Biochemist: The target is a TFIIB-type zinc ribbon-containing protein from the Terrabacteria group, and the binder is a 71-residue minibinder. With no lab measurement behind any of this, structures and outcomes alike are computed: a structure prediction model's own judgement of the interface decides each call.
Target sequence: MGNITLSFTVQGDSEGYVTFECPYCGSEFKLQAGEVQSDEEPVLELFCPYCGLAKEKSAFWSKDVRDKARALAENYMIEELNKAFGKMARSINRQKSIIKMTYKPLKKVYVKELKNADTAETEFQCTCCNRRVKALYCAGASKIFCPYCGVDL
Starting binder sequence: DDIAKEIIKEMRKNFRRQMKKAFNELIRLLKNSGASPEEQRSVLRQFRKLVAEQFLAMILGFGIEVTIVRN

This is the structural model for those sequences.
């Protein structure tokens, strides 16, 4: 019984952008895959480009990514339970007893495929860290913060 | 980190729900079986062992990683 790690990947779009979601305000924005996941300059926290609030990077995974992770984790549990109950039923049925157990396997849940939808975002490049962000922008009405540095863009 | 904690919490809730359903079905089976109390206790011990083993495997040894891949 070793440690089990469930891993899956999130693909960038044709421009290499991946969608993130602020855990506070719920607004979506996009970051370059290679910039947000850099071994040379690890990113530990992000700032929401809209509300400016910061949290650890993992808190910004979108709802779709979280839902996929939940479905995969639930399917792992279902597979393990089906194996364990199957073994138990076979063990009981081998015994000298009138008890006979039939186990109906649990049904796996649907795993929705991730989508990258085109949206009307403006690309910004931070003058402080040179990293890029795509966010919804209305000139004269909104301000955008760098998700890596927290500075005004 | 946060995503893993959230999903493990939901897995624990789902696990408890499934074990409660399985327990109720098992009790119904045992009561209708005509088996001796000793035979019924043996099956219940096997069920409790299964629940403990699966809980430990899933909750204490389980992790989640999400990786971003370009292109």
């Amino acid at each position: 019984m070793g440690n089990i790690t469930l891993s899956f990947t999130v693909q960038g779009d044709s421009e290499g952008y991946v969608t993130f979601e602020c855990p506070y305000c719920g607004s979506e924005f996009k970051l370059q895959a290679g910039e947000v996941q850099s071994d040379e300059e690890p990113v530990l926290e992000l700032f929401c480009p809209y509300c400016g609030l910061a949290k650890e990077k993992s808190a910004f995974w979108s709802k779709d990514v979280r839902d996929k992770a939940r479905a995969l984790a639930e399917n792992y549990m279902i597979e393990e339970l089906n194996k364990a109950f199957g073994k138990m039923a076979r063990s009981i049925n081998r015994q000298k007893s009138i008890i006979k157990m039939t186990y109906k396997p649990l049904k796996k849940v649907y795993v929705k495929e991730l989508k990258n939808a085109d949206t009307a975002e403006t690309e910004f490049q931070c003058t402080c860290c040179n990293r890029r962000v795509k966010a919804l922008y209305c000139a004269g009405a909104s301000k955008i913060f760098c998700p890596y540095c927290g500075v005004d863009l | 980190d946060d995503i893993a904690k959230e999903i493990i919490k939901e897995m624990r809730k789902n696990f408890r729900r499934q074990m409660k359903k399985a327990f109720n079905e098992l009790i119904r089976l045992l009561k209708n079986s005509g088996a001796s109390p000793e035979e019924q206790r043996s099956v219940l011990r096997q069920f409790r062992k299964l629940v403990a083993e699966q809980f430990l495997a899933m909750i204490l040894g389980f992790g989640i990683e999400v990786t971003i891949v370009r292109n």

Biochemist: Take Q40N and N71Q together. In the binder, Gln40 on helix 2 grazes target Ile99, and Asn71 at the C-terminus grazes target Gln11. Do they cost us anything in binding to the target?

Structural biologist: No cost; predicted binding holds, and the working design stays as it is. Asn40 still only grazes Ile99, while Gln71 also brushes Gly12, Asp13 and Ser14. Both substitutions keep a polar amide at a lightly used spot, which probably explains the small effect.

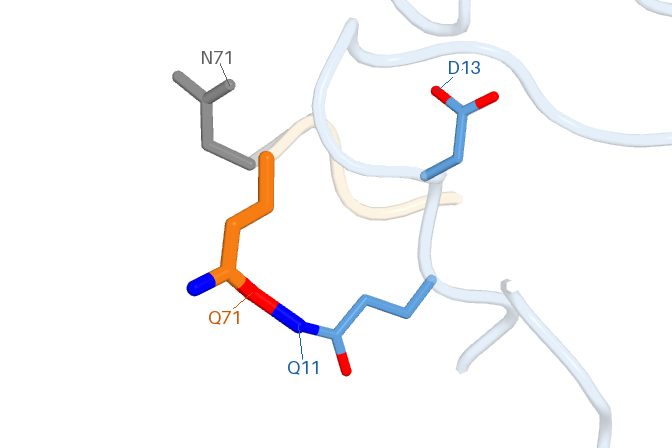
N71Q near target Gln11 and Asp13, with the old side chain gray, the new one orange and the target's residues blue. The close-ups each come from a single predicted structure, whose polar contacts are dashed; only those that persist from model to model count as bonds in the text.

Biochemist: Next is N14G. Asn14, on binder helix 1, rests against target Met77. Is the substitution likely to be harmful to binding?

Structural biologist: Yes, likely harmful by the prediction, so Asn14 stays. Gly14 hardly reaches Met77. Glycine has no side chain to offer and tends to loosen a helix, which may be the reason.

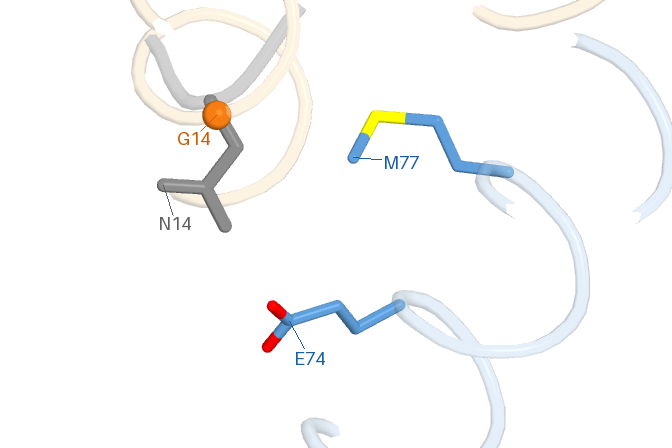
N14G beside target Glu74 and Met77.

Biochemist: Now L26M with S33A, both on helix 1. Leu26 has no steady target contact, and Ser33 lightly touches target Ile98 and Ile99. If the pair were adopted, would it be worth keeping for binding purposes?

Structural biologist: No, predicted binding declines sharply, and the pair is dropped. Met26 gains contact with target Met101, while Ala33 touches nothing steadily. Binder Met19 also loses Leu81 and Phe85. Other contacts appear elsewhere, so the contacts don't settle the cause, nor which substitution matters more.

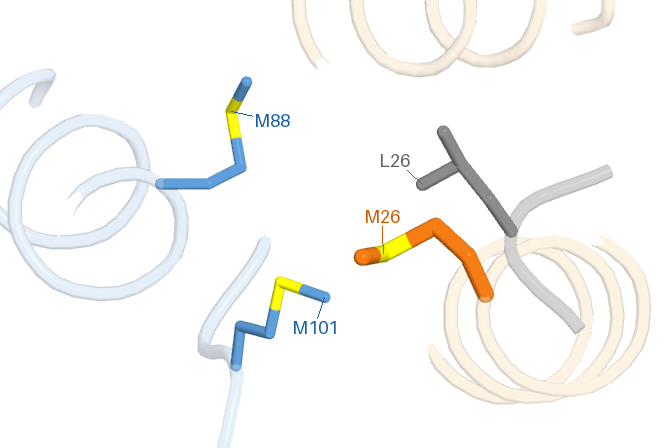
L26M near target Met88 and Met101.

Biochemist: L50V is a single substitution on helix 2, where Leu50 sits against target Ala84, Phe85 and Met88. Does the variant bind the target more tightly than the working design does?

Structural biologist: No, just as tightly, as modelled; Leu50 is retained. Val50 keeps all three neighbours. A slightly smaller hydrophobic side chain seems to serve this greasy patch equally well.

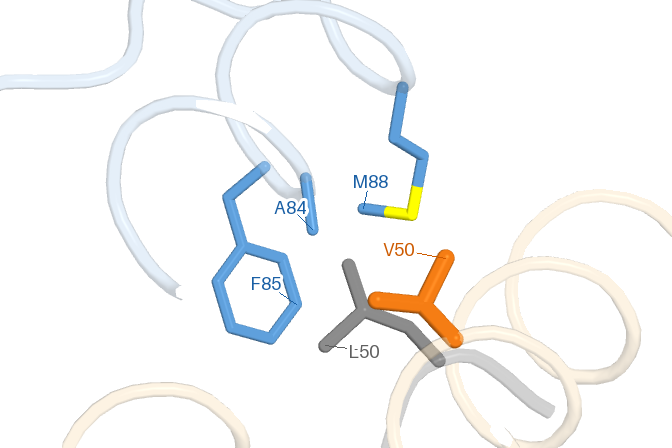
L50V against target Ala84, Phe85 and Met88.

Biochemist: I68A is on the binder's strand. Ile68 touches target Phe20, Ala33, Gln37 and Trp61, and its backbone hydrogen-bonds to Gln37. How does the variant compare with the working design in its affinity for the target?

Structural biologist: It is predicted to outperform it, and Ala68 is carried forward. Ala68 keeps only Ala33 and Gln37, so a count of contacts wouldn't explain the gain. Perhaps the smaller side chain fits here with less strain. Elsewhere, binder Asp2 gains a salt bridge with target Arg66.

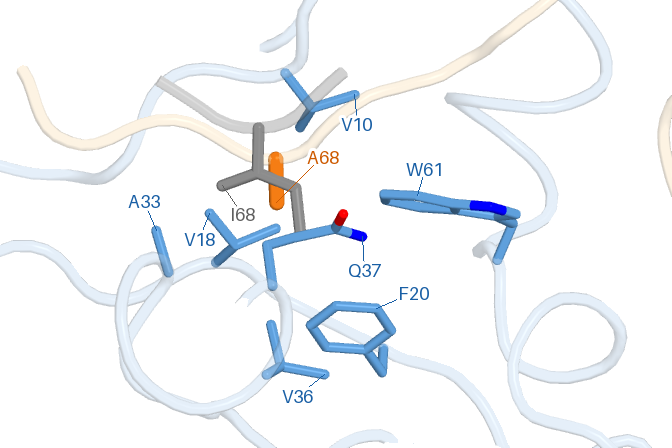
I68A among target Val10, Val18, Phe20, Ala33, Val36, Gln37 and Trp61.

Biochemist: With Ala68 in place, consider A57K and M58L on helix 2. Ala57 has no steady contact; Met58 rests on target Met77, Glu80 and Leu81. If the variant were made, would it lose grip on the target?

Structural biologist: No, its grip is expected to tighten, and both substitutions are carried forward. Lys57 forms a salt bridge with target Glu80, and Leu58 adds Tyr76 to Met58's old neighbours. Opposite charges meeting at Glu80 may help, but the two changes came together and can't be credited separately.

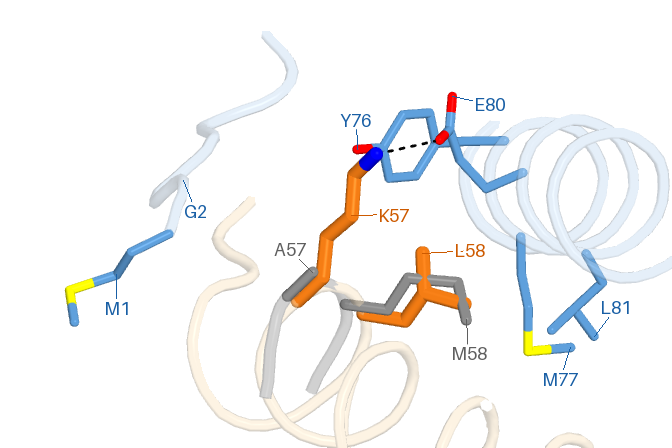
A57K and M58L near target Met1, Gly2, Tyr76, Met77, Glu80 and Leu81.

Biochemist: Q18K and A22M lie on helix 1. Gln18 touches target Leu106, and Ala22 touches target Phe85. Do they cost us anything in binding?

Structural biologist: No cost; predicted binding holds, with no gain to justify a change. Lys18 makes a salt bridge with target Glu74 and reaches Met77, Ile78 and Leu106. Met22 touches Phe85, Tyr103 and Leu106. The contacts don't explain why so much added reach brings no improvement.

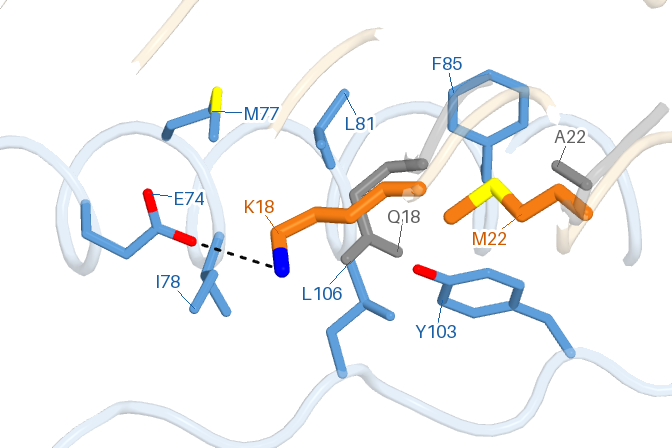
Q18K and A22M near target Glu74, Met77, Ile78, Leu81, Phe85, Tyr103 and Leu106.

Biochemist: Four at once: D1E, D2N, I3T and F47Q. Asp1 grazes target Ser58. Asp2 sits by Ser58 and Ala59, with a backbone hydrogen bond to Ser58 and a salt bridge to Arg66. Ile3 covers Trp61 and Arg66, and Phe47 meets Phe85. Is the set likely to be harmful?

Structural biologist: No, likely neutral by the prediction, and the working design is unchanged. Glu1 gains a backbone hydrogen bond to Ser58 but sits near the like charge of Glu56. Asn2 loses the salt bridge, Thr3 hydrogen-bonds with Ser58 while keeping Trp61 and Arg66, and Gln47 swaps Phe85 for Ser91 and Ile92. New polar contacts may offset the lost ones.

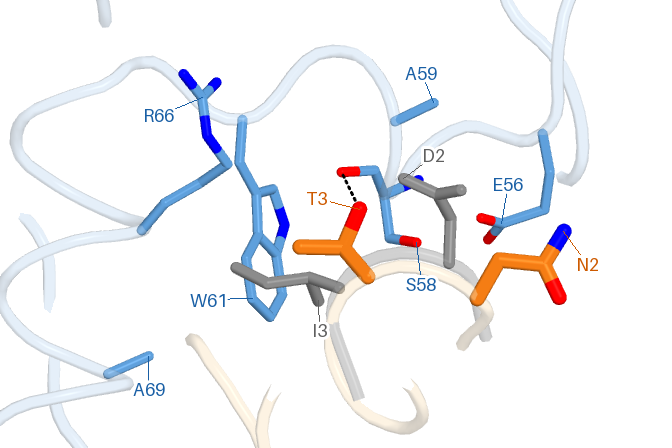
D2N and I3T near target Glu56, Ser58, Ala59, Trp61, Arg66 and Ala69.

Biochemist: G34D is in the loop between the helices, where Gly34 grazes target Ile98. F62L is on the strand, where Phe62 rests on target Leu6, Ala73 and Tyr76. If adopted, would the pair be worth keeping?

Structural biologist: Not especially; predicted binding barely changes, so neither is kept. Asp34 still only grazes Ile98. Leu62 gives up Ala73 but picks up Ile4, alongside Leu6 and Tyr76. One hydrophobic side chain replacing another probably accounts for the tolerance at 62.

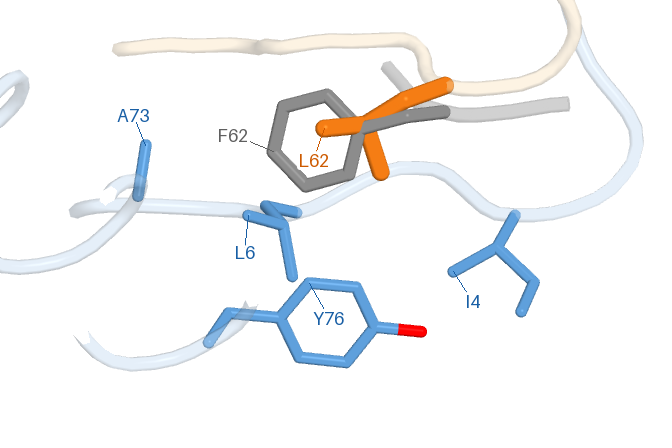
F62L near target Ile4, Leu6, Ala73 and Tyr76.

Biochemist: D2A removes the acid that bridges to target Arg66. G63Q is on the strand, where Gly63 pairs backbone to backbone with target Ile4 and Leu6. Does this variant bind more tightly than the working design does?

Structural biologist: No, just as tightly, according to the model, and neither is adopted. Ala2 keeps backbone hydrogen bonds, now to Glu56 and Ser58. Gln63 preserves the strand pairing and adds a hydrogen bond to Thr5. That new bond may compensate for the missing salt bridge.

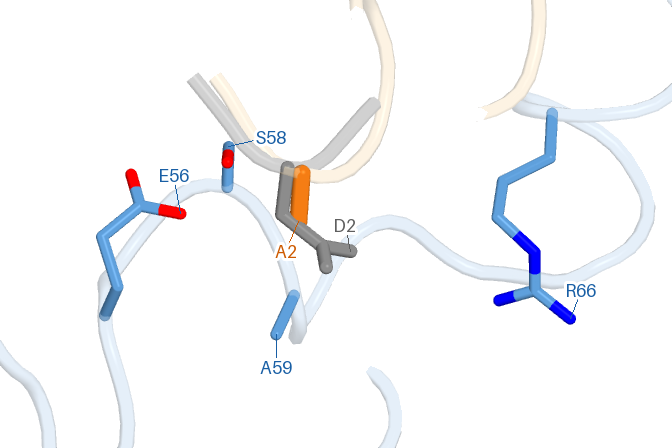
D2A near target Glu56, Ser58, Ala59 and Arg66.

Biochemist: T67R is also on the strand. Thr67 pairs through its backbone with target Phe8 and Val10. How does the variant compare in affinity?

Structural biologist: It is predicted to match the working design closely, so Thr67 stays. Arg67 keeps the pairing, lies along target Gln37 and forms a salt bridge with Asp39. Stripping water from charged groups has a cost, which may cancel the benefit.

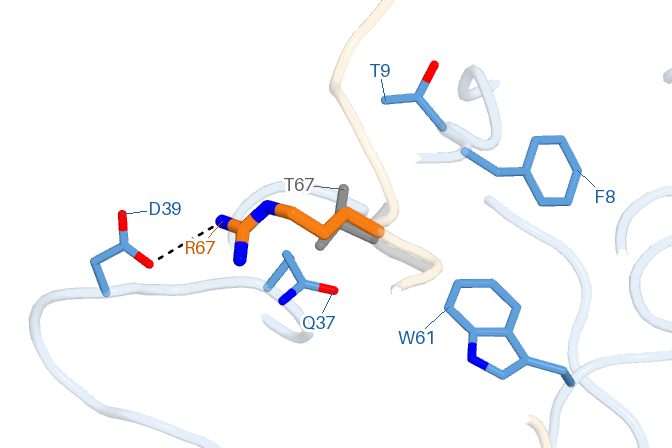
T67R near target Phe8, Thr9, Gln37, Asp39 and Trp61.

Biochemist: I3P and E6A sit early in the binder. Ile3 covers target Trp61 and Arg66, and Glu6 makes salt bridges with Arg66 and Arg70. Would this variant lose grip on the target?

Structural biologist: Yes, its grip is expected to loosen, and the pair is rejected. Pro3 touches Ser58, Ala59, Trp61 and Arg66, but Ala6 touches nothing steadily, and Asp2 loses its bridge to Arg66. Losing negative charge opposite two arginines is a plausible cause, though proline's share can't be separated.

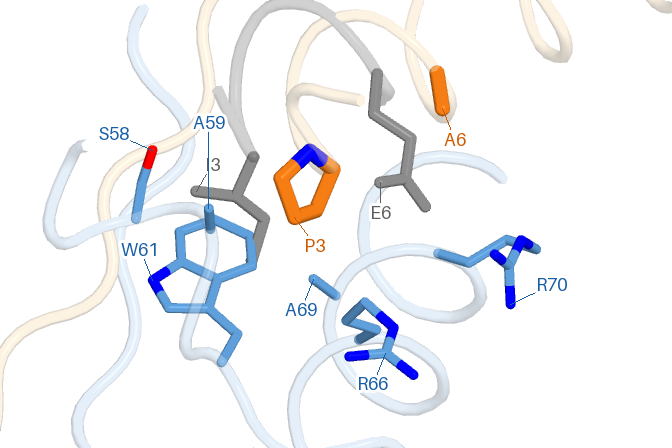
I3P and E6A near target Ser58, Ala59, Trp61, Arg66, Ala69 and Arg70.

Biochemist: L50V again, now in a background with Lys57, Leu58 and Ala68. Leu50 still meets target Ala84, Phe85 and Met88. Does it cost us anything this time?

Structural biologist: No cost; predicted binding holds, and Leu50 remains. Val50 keeps Phe85 and Met88 but gives up Ala84. As before, a hydrophobic side chain of either size appears sufficient.

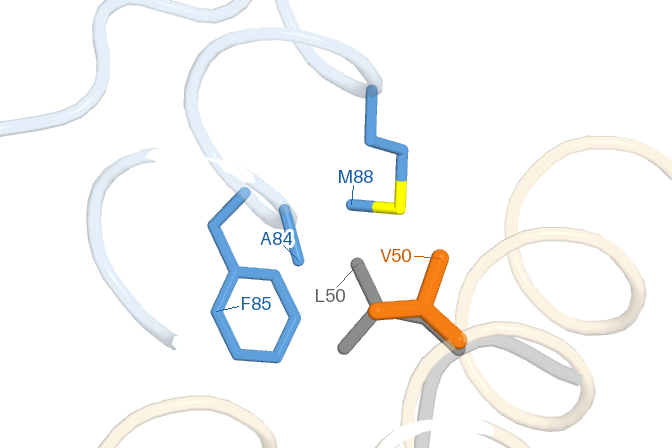
L50V against target Ala84, Phe85 and Met88, in the updated background.

Biochemist: A35W is in the loop, where Ala35 touches target Ile98 and Ile99. L58H alters helix 2, where Leu58 rests on target Tyr76, Met77, Glu80 and Leu81. Is the pair likely to be harmful?

Structural biologist: Yes, likely very harmful by the prediction, and both are discarded. Trp35 reaches Ile92, Lys96 and Ile99, while binder Leu30 and Val43 lose Ile99. His58 hydrogen-bonds to Tyr76 but loses Met77 and Leu81. A more polar ring probably suits that greasy patch poorly, though the bulky Trp35 may share the blame.

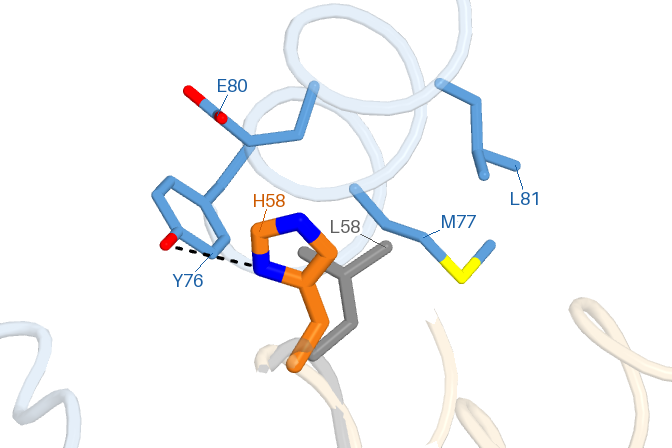
L58H near target Tyr76, Met77, Glu80 and Leu81.

Biochemist: A68Q returns to the strand position where Ala68 touches target Val18, Ala33 and Gln37. Would it be worth keeping?

Structural biologist: No, predicted binding declines with it, and Ala68 stays. Gln68 touches Val18, Phe20, Gln37 and Trp61, and its backbone hydrogen-bonds to Gln37. More contact again comes with a poorer prediction than alanine gets, so side-chain size may be the problem here.

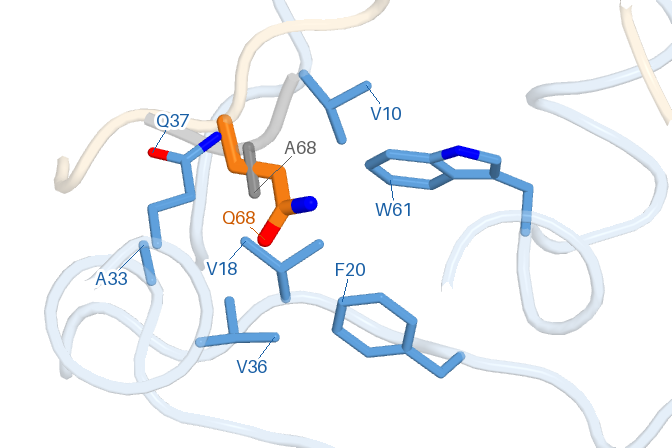
A68Q among target Val10, Val18, Phe20, Ala33, Val36, Gln37 and Trp61.

Biochemist: Another set of four: I7E, G63A, I64Y and N71Q. Ile7 rests on target Ala69 and Arg70, Gly63 pairs with Ile4 and Leu6, Ile64 covers Leu6 and Ala69, and Asn71 grazes Gln11 and Gly12. Does the variant bind more tightly?

Structural biologist: No, far less tightly, as predicted, and none is kept. Glu7 bridges to Arg66 but loses Ala69 and sits near the like charge of Asp67. Tyr64 touches Leu6, Phe8 and Ala69 and hydrogen-bonds to Ala69's backbone. Ala63 keeps the pairing, and Gln71 still only grazes. Putting a charge where Ile7 met Ala69 may hurt, but the set can't be untangled.

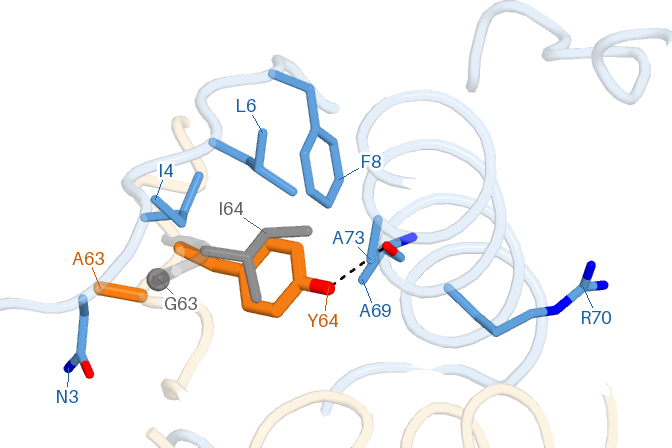
G63A and I64Y near target Asn3, Ile4, Leu6, Phe8, Ala69, Arg70 and Ala73.

Biochemist: I3L, I7V, N14S and E65I come together. Ile3 covers target Trp61 and Arg66, Ile7 meets Ala69 and Arg70, and Asn14 meets Met77. Glu65 touches Thr5 and pairs through its backbone with Leu6 and Phe8. How does this variant compare in affinity?

Structural biologist: It is predicted to outperform the working design, and all four are carried forward. Leu3 adds Ala69, Val7 keeps Ala69, Ser14 hydrogen-bonds to Glu74, and Ile65 retains Thr5 and the pairing. Asp2 loses its bridge to Arg66. Isoleucine's branched shape favors strands, which may help at 65, but no single change can claim the credit.

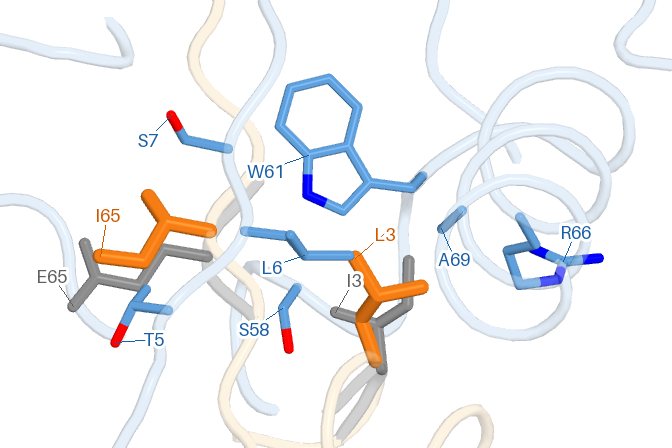
I3L and E65I near target Thr5, Leu6, Ser7, Ser58, Trp61, Arg66 and Ala69.

Biochemist: So where does the binder end up?

Structural biologist: This last variant is the overall best, predicted to be far better than the starting design. It carries I3L, I7V, N14S, A57K, M58L, E65I and I68A.
Final binder sequence: DDLAKEVIKEMRKSFRRQMKKAFNELIRLLKNSGASPEEQRSVLRQFRKLVAEQFLKLILGFGIIVTAVRN

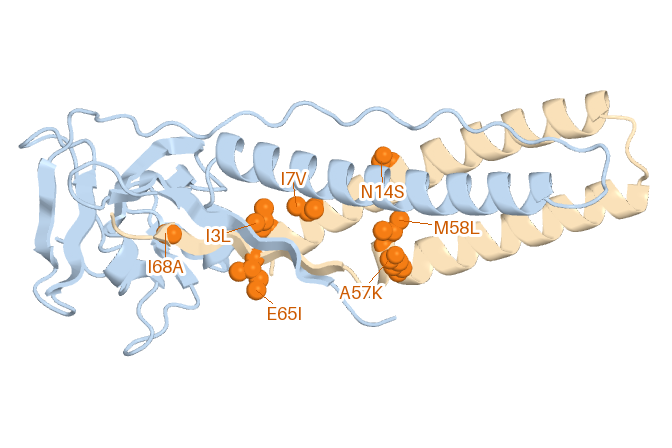
The whole final complex, target pale blue and binder pale orange, with side chains that differ from the start as orange spheres.

Biochemist: What does this target want from a binder?

Structural biologist: The predictions favor a strand, binder residues 63 to 69, paired with target residues 4 to 12, and helices lying over the target's greasy helical surface. Position 68 gives the clearest lesson: small alanine is favored over isoleucine or glutamine, even though both touch more. Position 50 accepts leucine or valine.

Position 58 appears to want a hydrophobic side chain, with lysine at 57 facing Glu80, though those substitutions were never tested alone. Position 14 should not be glycine; serine is acceptable within the final set. Leucine at 3, valine at 7 and isoleucine at 65 are favored only as part of that same set. An acid at 6, facing Arg66 and Arg70, looks worth keeping, with the doubt that its loss came alongside a proline.

Avoid the pairing of Met26 with Ala33, and be wary of tryptophan at 35 or a charge at 7. Above all, don't assume that more contacts mean a better predicted binder: Lys18 and Met22 together added several and gained nothing.